User: A glutamate on a helix of this phage protein faces a nanobody, with a hydrophobic patch and an acidic loop nearby. What makes a better binder here?

Target: MMKLADTVEGMNSADYKKRFIAEYQQLVIRYRGLANMLNKWDRGIELGFVPTCPRSTYNMQISAMTDYIAVLEARAVMEGIELDASAASYD

Starting nanobody: DVQLVESGGGLVQPGGSLRLSCAASGFTFGIHSMSWFRQAPGKEREFIGAINKVDDKTYYAVSEKGRFTISRDNSKNTLYLQMNSLRPEDTAVYYCAALAWRRRGGKLLLKGYWGQGTLVTVSS

Here is the predicted structure of the unmutated complex.
Amino acid sequence: MMKLADTVEGMNSADYKKRFIAEYQQLVIRYRGLANMLNKWDRGIELGFVPTCPRSTYNMQISAMTDYIAVLEARAVMEGIELDASAASYD
Amino acid sequence: DVQLVESGGGLVQPGGSLRLSCAASGFTFGIHSMSWFRQAPGKEREFIGAINKVDDKTYYAVSEKGRFTISRDNSKNTLYLQMNSLRPEDTAVYYCAALAWRRRGGKLLLKGYWGQGTLVTVSS
Repeated sequence: MMKLADTVEGMNSADYKKRFIAEYQQLVIRYRGLANMLNKWDRGIELGFVPTCPRSTYNMQISAMTDYIAVLEARAVMEGIELDASAASYD
Repeated sequence: DVQLVESGGGLVQPGGSLRLSCAASGFTFGIHSMSWFRQAPGKEREFIGAINKVDDKTYYAVSEKGRFTISRDNSKNTLYLQMNSLRPEDTAVYYCAALAWRRRGGKLLLKGYWGQGTLVTVSS
């Protein structure tokens, strides 16, 4: 499973396509982490911390992240960029 | 084989409506966002909008908001574009696009695919 640290090399590349791919990977990794935390919260599973924001704030963040993912996917189609999207799996 | 096939285009009068369909096959439908584009004669391809995979939330280019609605039916592997209040400037070839998994050298990559397009002509 890809981690945020795995995206650092791509983020620093001189090649804009590699930077684009890294941006997408990082976004999906962060989205998956937040979505999993919210799923645990909904199920009453231990989170390992006490949330200090209302659930509605996290709902807004999830919505913004899915908007961002959708736009990047549309751009990838337009620009012919093949994504390494192993981090995008939603088991 | 990944295949996207648009249909539903045709001749319509100004103010009319059309519903376009994009039948998808050869990949797992509904996992990633899908989108609609159009290309008028002599113009570059233009983004119309997209629908995301998670909650079917939709996005539209500012100029098209309010007239066009994107939806999909995962049980039928079909993406839709409902177009209302059509104008002559909406005359174009309409394309659907999707991302699908492709194996290359033991790796899975997400690649963009286009349909062949369906012609919409808005004329009195």

Expert: That glutamate is the target's Glu73, which hydrogen-bonds to the binder's His32 and Ser33. The target's patch includes Ala74, Val77 and Met78, and its loop carries Glu82 and Asp84. Numbering is sequential along each chain, with no antibody scheme. All structures and outcomes here are computed predictions, plausible but untested by experiment.

User: What happens with Phe29 to Ser in the binder's CDR1?

Expert: Phe29 has no lasting contact with the target. The replacement is computed to be strongly favorable, and this design becomes the reference, the one that later designs build on and are compared with. Ser29 makes no lasting contact either. Elsewhere, binder Phe37 meets target Ala74 and binder Tyr59 meets target Thr66, while Ser33 and Lys57 lose hydrogen bonds to the target's Glu73 and Ser63. These shifts do not readily explain so large a gain.

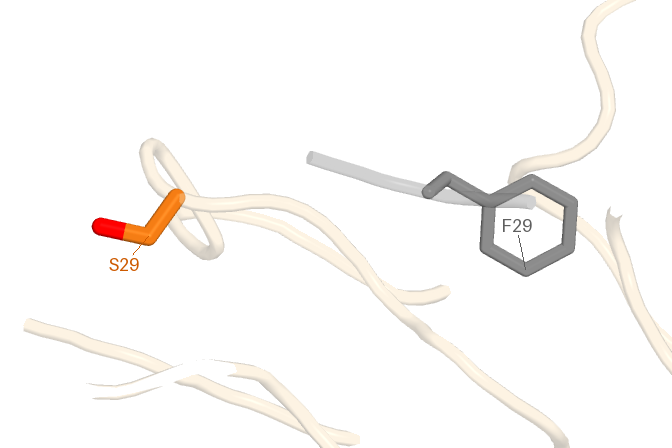
Phe29 to Ser, with the old binder overlaid on the new pose, the old side chain gray and the new orange; target residues, otherwise blue, are too distant to appear. Throughout, dashed lines are the polar contacts of just the one model drawn; the text follows the consensus of the predictions, so the two can differ.

User: And Leu109 to Gly with Leu110 to Ile, in CDR3?

Expert: Leu109 rests on target Asp84, while Leu110 lies against target Leu83 and Ala85 and forms a backbone hydrogen bond with Leu83. The pair is computed to be unfavorable. Gly109 only grazes the loop, Ile110 keeps the bond but shifts to target Ala88, and binder Lys107 loses its salt bridge to Asp84. Either replacement could loosen the fit.

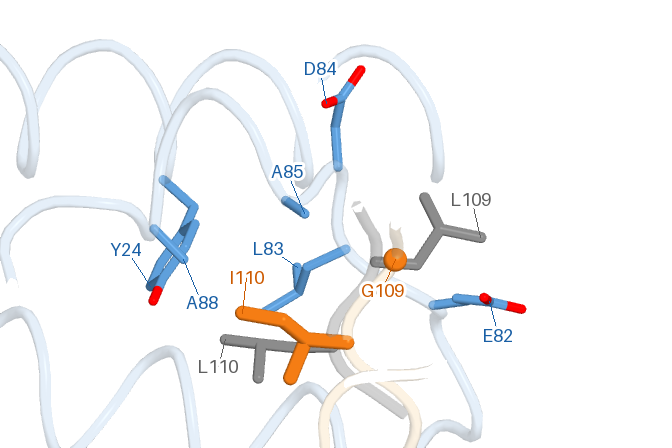
Leu109 to Gly and Leu110 to Ile beside target Glu82, Leu83, Asp84, Ala85 and Ala88.

User: What about Val54 to His in CDR2 with Ala97 to Trp in CDR3?

Expert: Val54 has no regular partner, and Ala97 just brushes target Val77. This design is computed to be strongly unfavorable, with no reliable placement on the target. Tryptophan may be too bulky at the base of CDR3, though His54 could also be responsible.

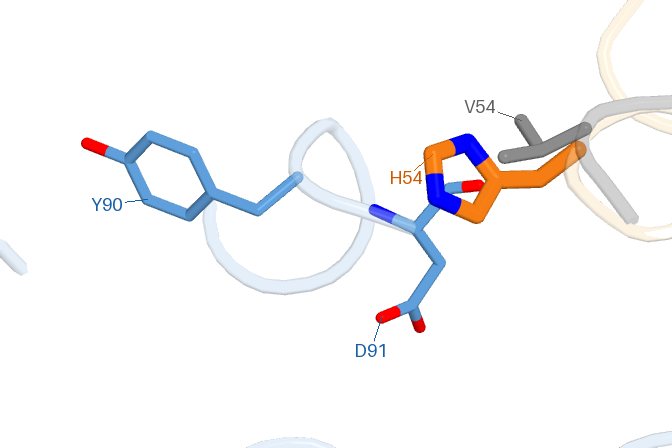
Val54 to His, overlaid on the reference pose, near target Tyr90 and Asp91.

User: How do Leu99 to Trp and Gly112 to Tyr fare?

Expert: Both lie in CDR3, where Leu99 presses against target Glu73 and Val77, and Gly112 skims Val77. Together they are computed to be highly unfavorable. No dependable complex emerges, possibly because the added rings have too little room against the helix.

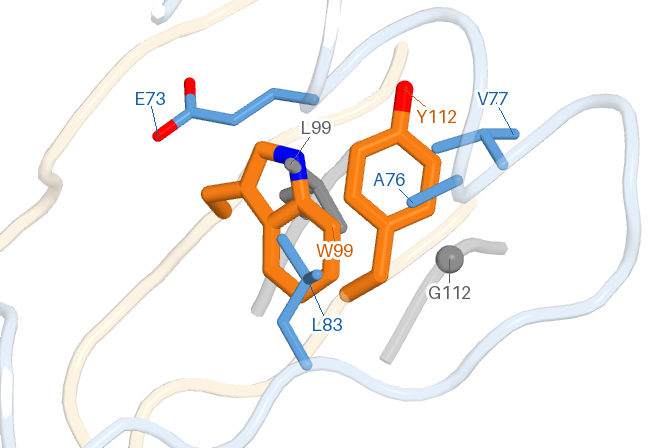
Leu99 to Trp and Gly112 to Tyr with target Glu73, Ala76, Val77 and Leu83.

User: And Arg102 to Tyr with Leu108 to Val, also in CDR3?

Expert: Arg102 lightly touches target Glu82, and Leu108 pairs its backbone with that of target Ala85. The result is computed to be neutral, so the reference stays. Both contacts persist, as might be expected of a marginal touch and a bond that needs no particular side chain.

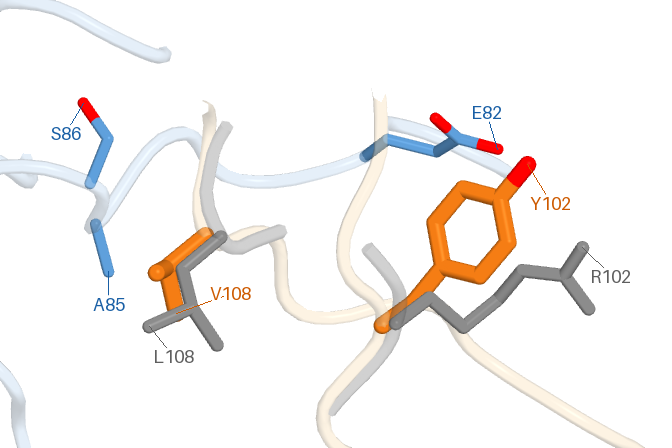
Arg102 to Tyr and Leu108 to Val near target Glu82, Ala85 and Ser86.

User: What does Leu110 to Ile do alone?

Expert: Leu110 sits against target Leu83 and Ala85, bonded to the Leu83 backbone. Its replacement is computed to be unfavorable. Ile110 retains the bond and the Ala85 contact but no longer packs against Leu83. Isoleucine branches closer to the backbone, which probably suits this spot less well and could account for the earlier paired result.

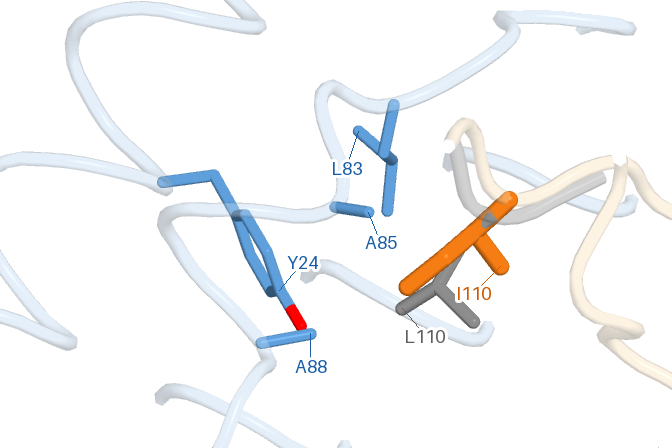
Leu110 to Ile among target Tyr24, Leu83, Ala85 and Ala88.

User: What about Lys107 to Asn?

Expert: This CDR3 lysine forms a salt bridge with target Asp84. The replacement is computed to make little difference. Asn107 has no persistent contact, suggesting that the bridge contributes little, as is common where water competes for the charges.

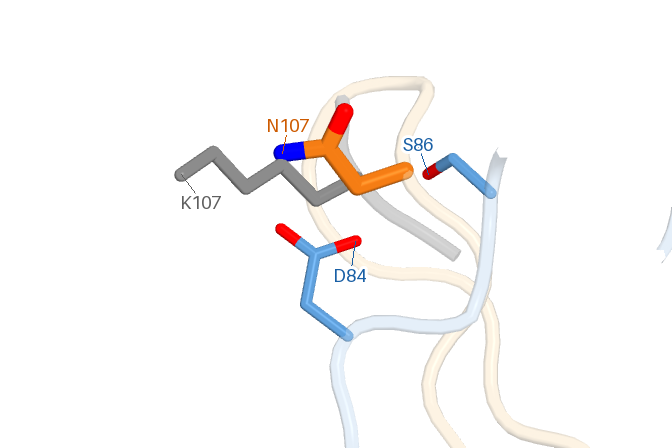
Lys107 to Asn near target Asp84 and Ser86.

User: And Arg102 to Lys together with Leu108 to Val?

Expert: In the reference, Arg102 grazes target Glu82 and Leu108 bonds to the backbone of target Ala85. This design is computed to be neutral. Lys102 forms a salt bridge with Glu82, and Val108 preserves the backbone bond. Adding a charge pair along this loop seems to matter as little as removing one.

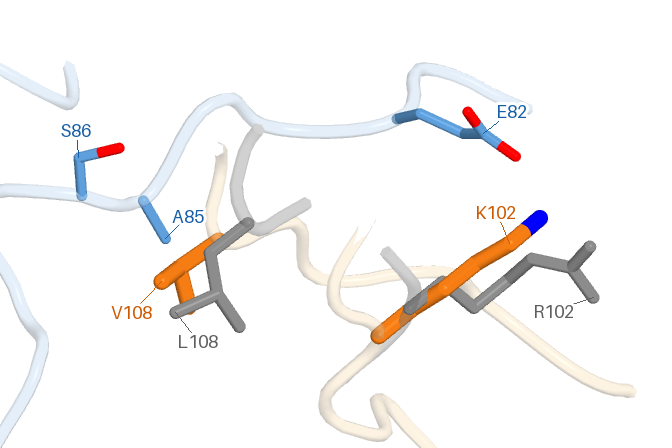
Arg102 to Lys and Leu108 to Val beside target Glu82, Ala85 and Ser86.

User: How about His32 to Asn in CDR1 with Trp101 to Tyr in CDR3?

Expert: His32 hydrogen-bonds to target Glu73, and Trp101 lies across target Ala85, Ala88 and Ser89. The computed effect is neither favorable nor unfavorable. Asn32, also a hydrogen-bond donor, maintains the link to Glu73. Tyr101 scarcely reaches Ala85, but binder Leu108 now settles against it, perhaps compensating.

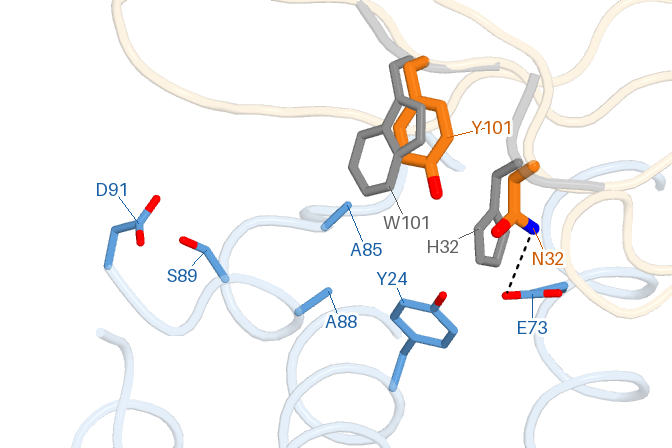
His32 to Asn and Trp101 to Tyr with target Glu73, Ala85, Ala88 and Ser89.

User: What follows from Lys57 to Thr in CDR2 with Trp101 to Val?

Expert: Lys57 hydrogen-bonds to target Thr66, while Trp101 covers target Ala85, Ala88 and Ser89. The combination is computed to be favorable, and both replacements enter the reference. Thr57 only brushes Thr66, and Val101 has no stable contact. Binder Tyr59 trades target Thr66 for Val71, binder Leu108 packs against Ala85, and binder Lys111 leaves target Glu82. Smaller side chains may let their neighbors seat better, but neither replacement can be credited alone.

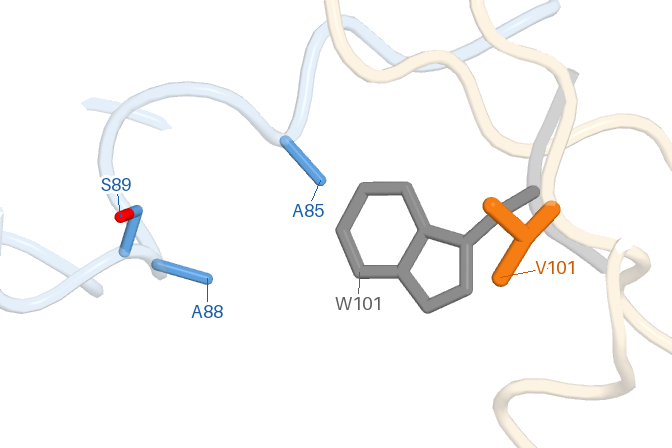
Trp101 to Val beside target Ala85, Ala88 and Ser89.

User: And Arg102 to Tyr with Leu108 to Ile?

Expert: Arg102 now has a salt bridge to target Glu82. Leu108 rests on target Ala85 and bonds through its backbone to Ala85 and Ser86. These replacements are computed to be neutral and are not kept. Tyr102 gives up the bridge, while Ile108 retains those contacts and adds target Tyr90. Both positions again appear tolerant.

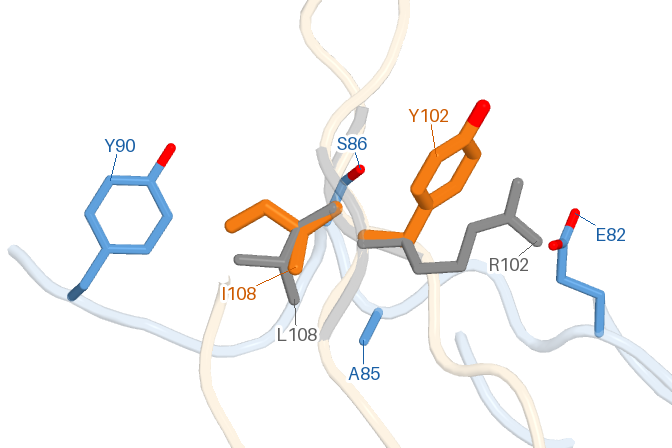
Arg102 to Tyr and Leu108 to Ile near target Glu82, Ala85, Ser86 and Tyr90.

User: What about Ala97 to Val with Leu108 to Pro?

Expert: Ala97 just reaches target Val77, and Leu108 holds target Ala85 and Ser86. Overall, the design is computed to be level with the reference, which stands. Val97 packs against Val77. Pro108, lacking a backbone NH, bonds only to Ala85 but lies against target Ala85, Ser86 and Tyr90. Binder Leu99 loses Val77 and binder Leu109 loses target Glu82 and Asp84, so gains and losses may cancel.

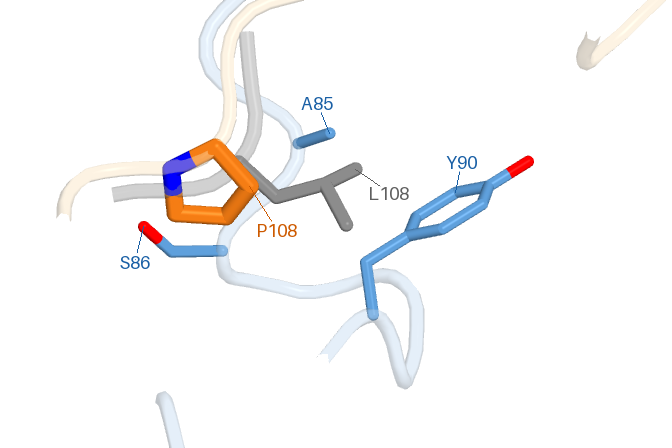
Leu108 to Pro with target Ala85, Ser86 and Tyr90.

User: How do Leu110 to Tyr and Gly112 to Met fare?

Expert: Leu110 fits against target Leu83 and Ala85, with Gly112 skimming target Val77. This pair is computed to be strongly unfavorable, leaving no trustworthy pose. Crowding is a plausible cause. Both designs that enlarge Gly112 fare badly, although each carries another replacement.

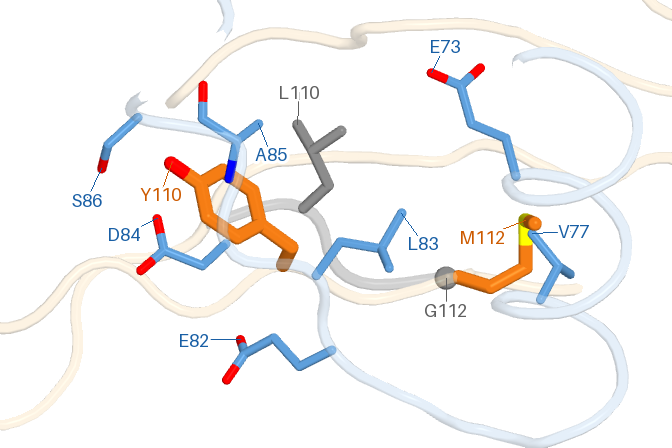
Leu110 to Tyr and Gly112 to Met, overlaid on the reference pose, near target Glu73, Val77, Leu83 and Ala85.

User: And Lys107 to Arg?

Expert: In this reference, Lys107 makes only glancing contact with target Asp84 and Ser86. Arginine is computed to be neutral and is not carried forward. It forms a salt bridge with Asp84, reinforcing the inference from asparagine that this pairing is optional.

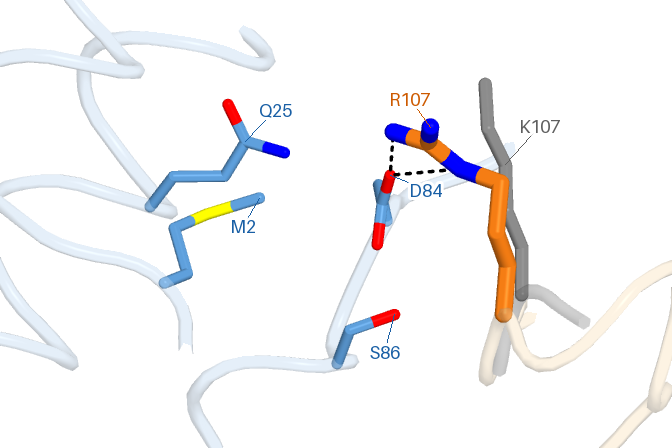
Lys107 to Arg near target Met2, Gln25, Asp84 and Ser86.

User: What happens with Asp55 to Leu in CDR2 and Val101 to Arg in CDR3?

Expert: Neither existing residue touches the target consistently. The design is computed to be favorable and becomes the reference. Leu55 nestles against target Tyr31 and Ile69, whereas Arg101 finds no steady partner. Binder Asn52 gains a hydrogen bond to target Glu73, and the binder's Thr57 and Lys111 pack against target Thr66 and Glu82, respectively. Covering a hydrophobic surface with leucine is the likeliest explanation, though a contribution from Arg101 cannot be excluded.

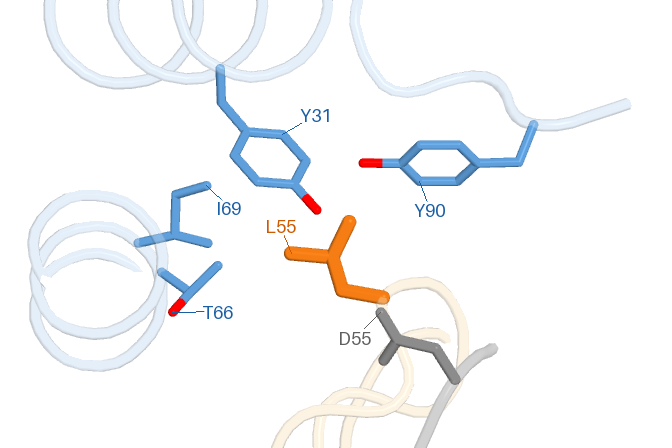
Asp55 to Leu, with the old binder overlaid on the new pose, beside target Tyr31, Thr66, Ile69 and Tyr90.

User: How about Leu99 to Arg with Gly106 to Ser, in CDR3?

Expert: Leu99 lies on target Glu73 and Val77, and Gly106 has no lasting contact. The outcome is computed to be strongly unfavorable. Arg99 keeps Val77 but loses Glu73 despite their opposite charges, and Ser106 merely grazes target Ser86. The binder's Lys107 and Lys111 also let go of target Asp84 and Glu82. A long, charged side chain probably fits poorly in leucine's place, though its effect is not isolated.

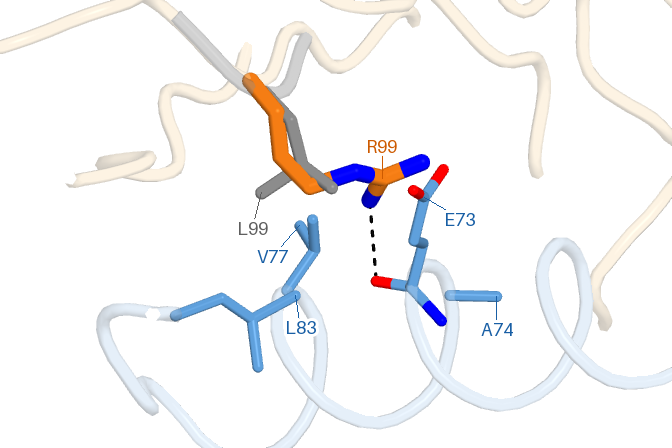
Leu99 to Arg among target Glu73, Ala74, Val77 and Leu83.

User: And His32 to Tyr with Arg102 to Lys?

Expert: His32 hydrogen-bonds to target Glu73, and Arg102 pairs with target Glu82. The change is computed to be neutral, leaving the reference in place. Tyr32 exchanges Glu73 for a hydrogen bond to target Tyr24 and packing against target Ala85 and Ala88, while Lys102 keeps the salt bridge. The new contacts may offset others lost along the target loop at Glu82 and Ser86.

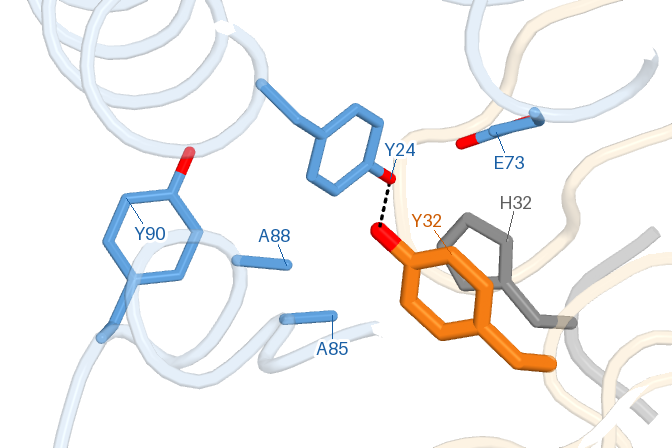
His32 to Tyr with target Tyr24, Glu73, Ala85, Ala88 and Tyr90.

User: Which design comes out best overall?

Expert: The one carrying Phe29 to Ser, Asp55 to Leu, Lys57 to Thr and Trp101 to Arg. It is computed to be much more favorable than the start, with a confidently predicted interface.

Its sequence: DVQLVESGGGLVQPGGSLRLSCAASGFTSGIHSMSWFRQAPGKEREFIGAINKVLDTTYYAVSEKGRFTISRDNSKNTLYLQMNSLRPEDTAVYYCAALARRRRGGKLLLKGYWGQGTLVTVSS

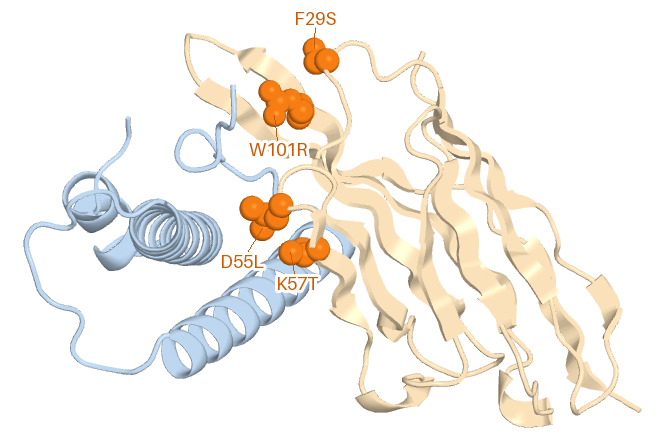
The final complex, with the target pale blue, the binder pale orange and side chains that differ from the start as orange spheres.

User: So what does this target want from a binder?

Expert: The predictions favor close hydrophobic coverage of its helices. The binder's Leu55 covers target Tyr31 and Ile69, its Tyr59 covers Asp67, Ala70 and Val71, and its Leu99 covers Glu73 and Val77. Framework Phe37, Phe47 and Trp114, never varied here, cover the patch around target Met78. Polar binder residues at 32, 33 and 52 hydrogen-bond to Glu73, although individual bonds seem dispensable.

Along the target loop, the predictions favor backbone pairing from binder positions 108 and 110, with leucine preferred at 110 and several nonpolar residues accepted at 108. Salt bridges from 102 and 107 appear optional, and 101 needs no aromatic ring. Serine is favored over phenylalanine at 29, for reasons the contacts leave unclear. Designs with a large residue at 97 or 112, tryptophan or arginine at 99, or tyrosine at 110 are predicted to fare much worse, so those choices are best avoided, with the caution that each appears only alongside another replacement.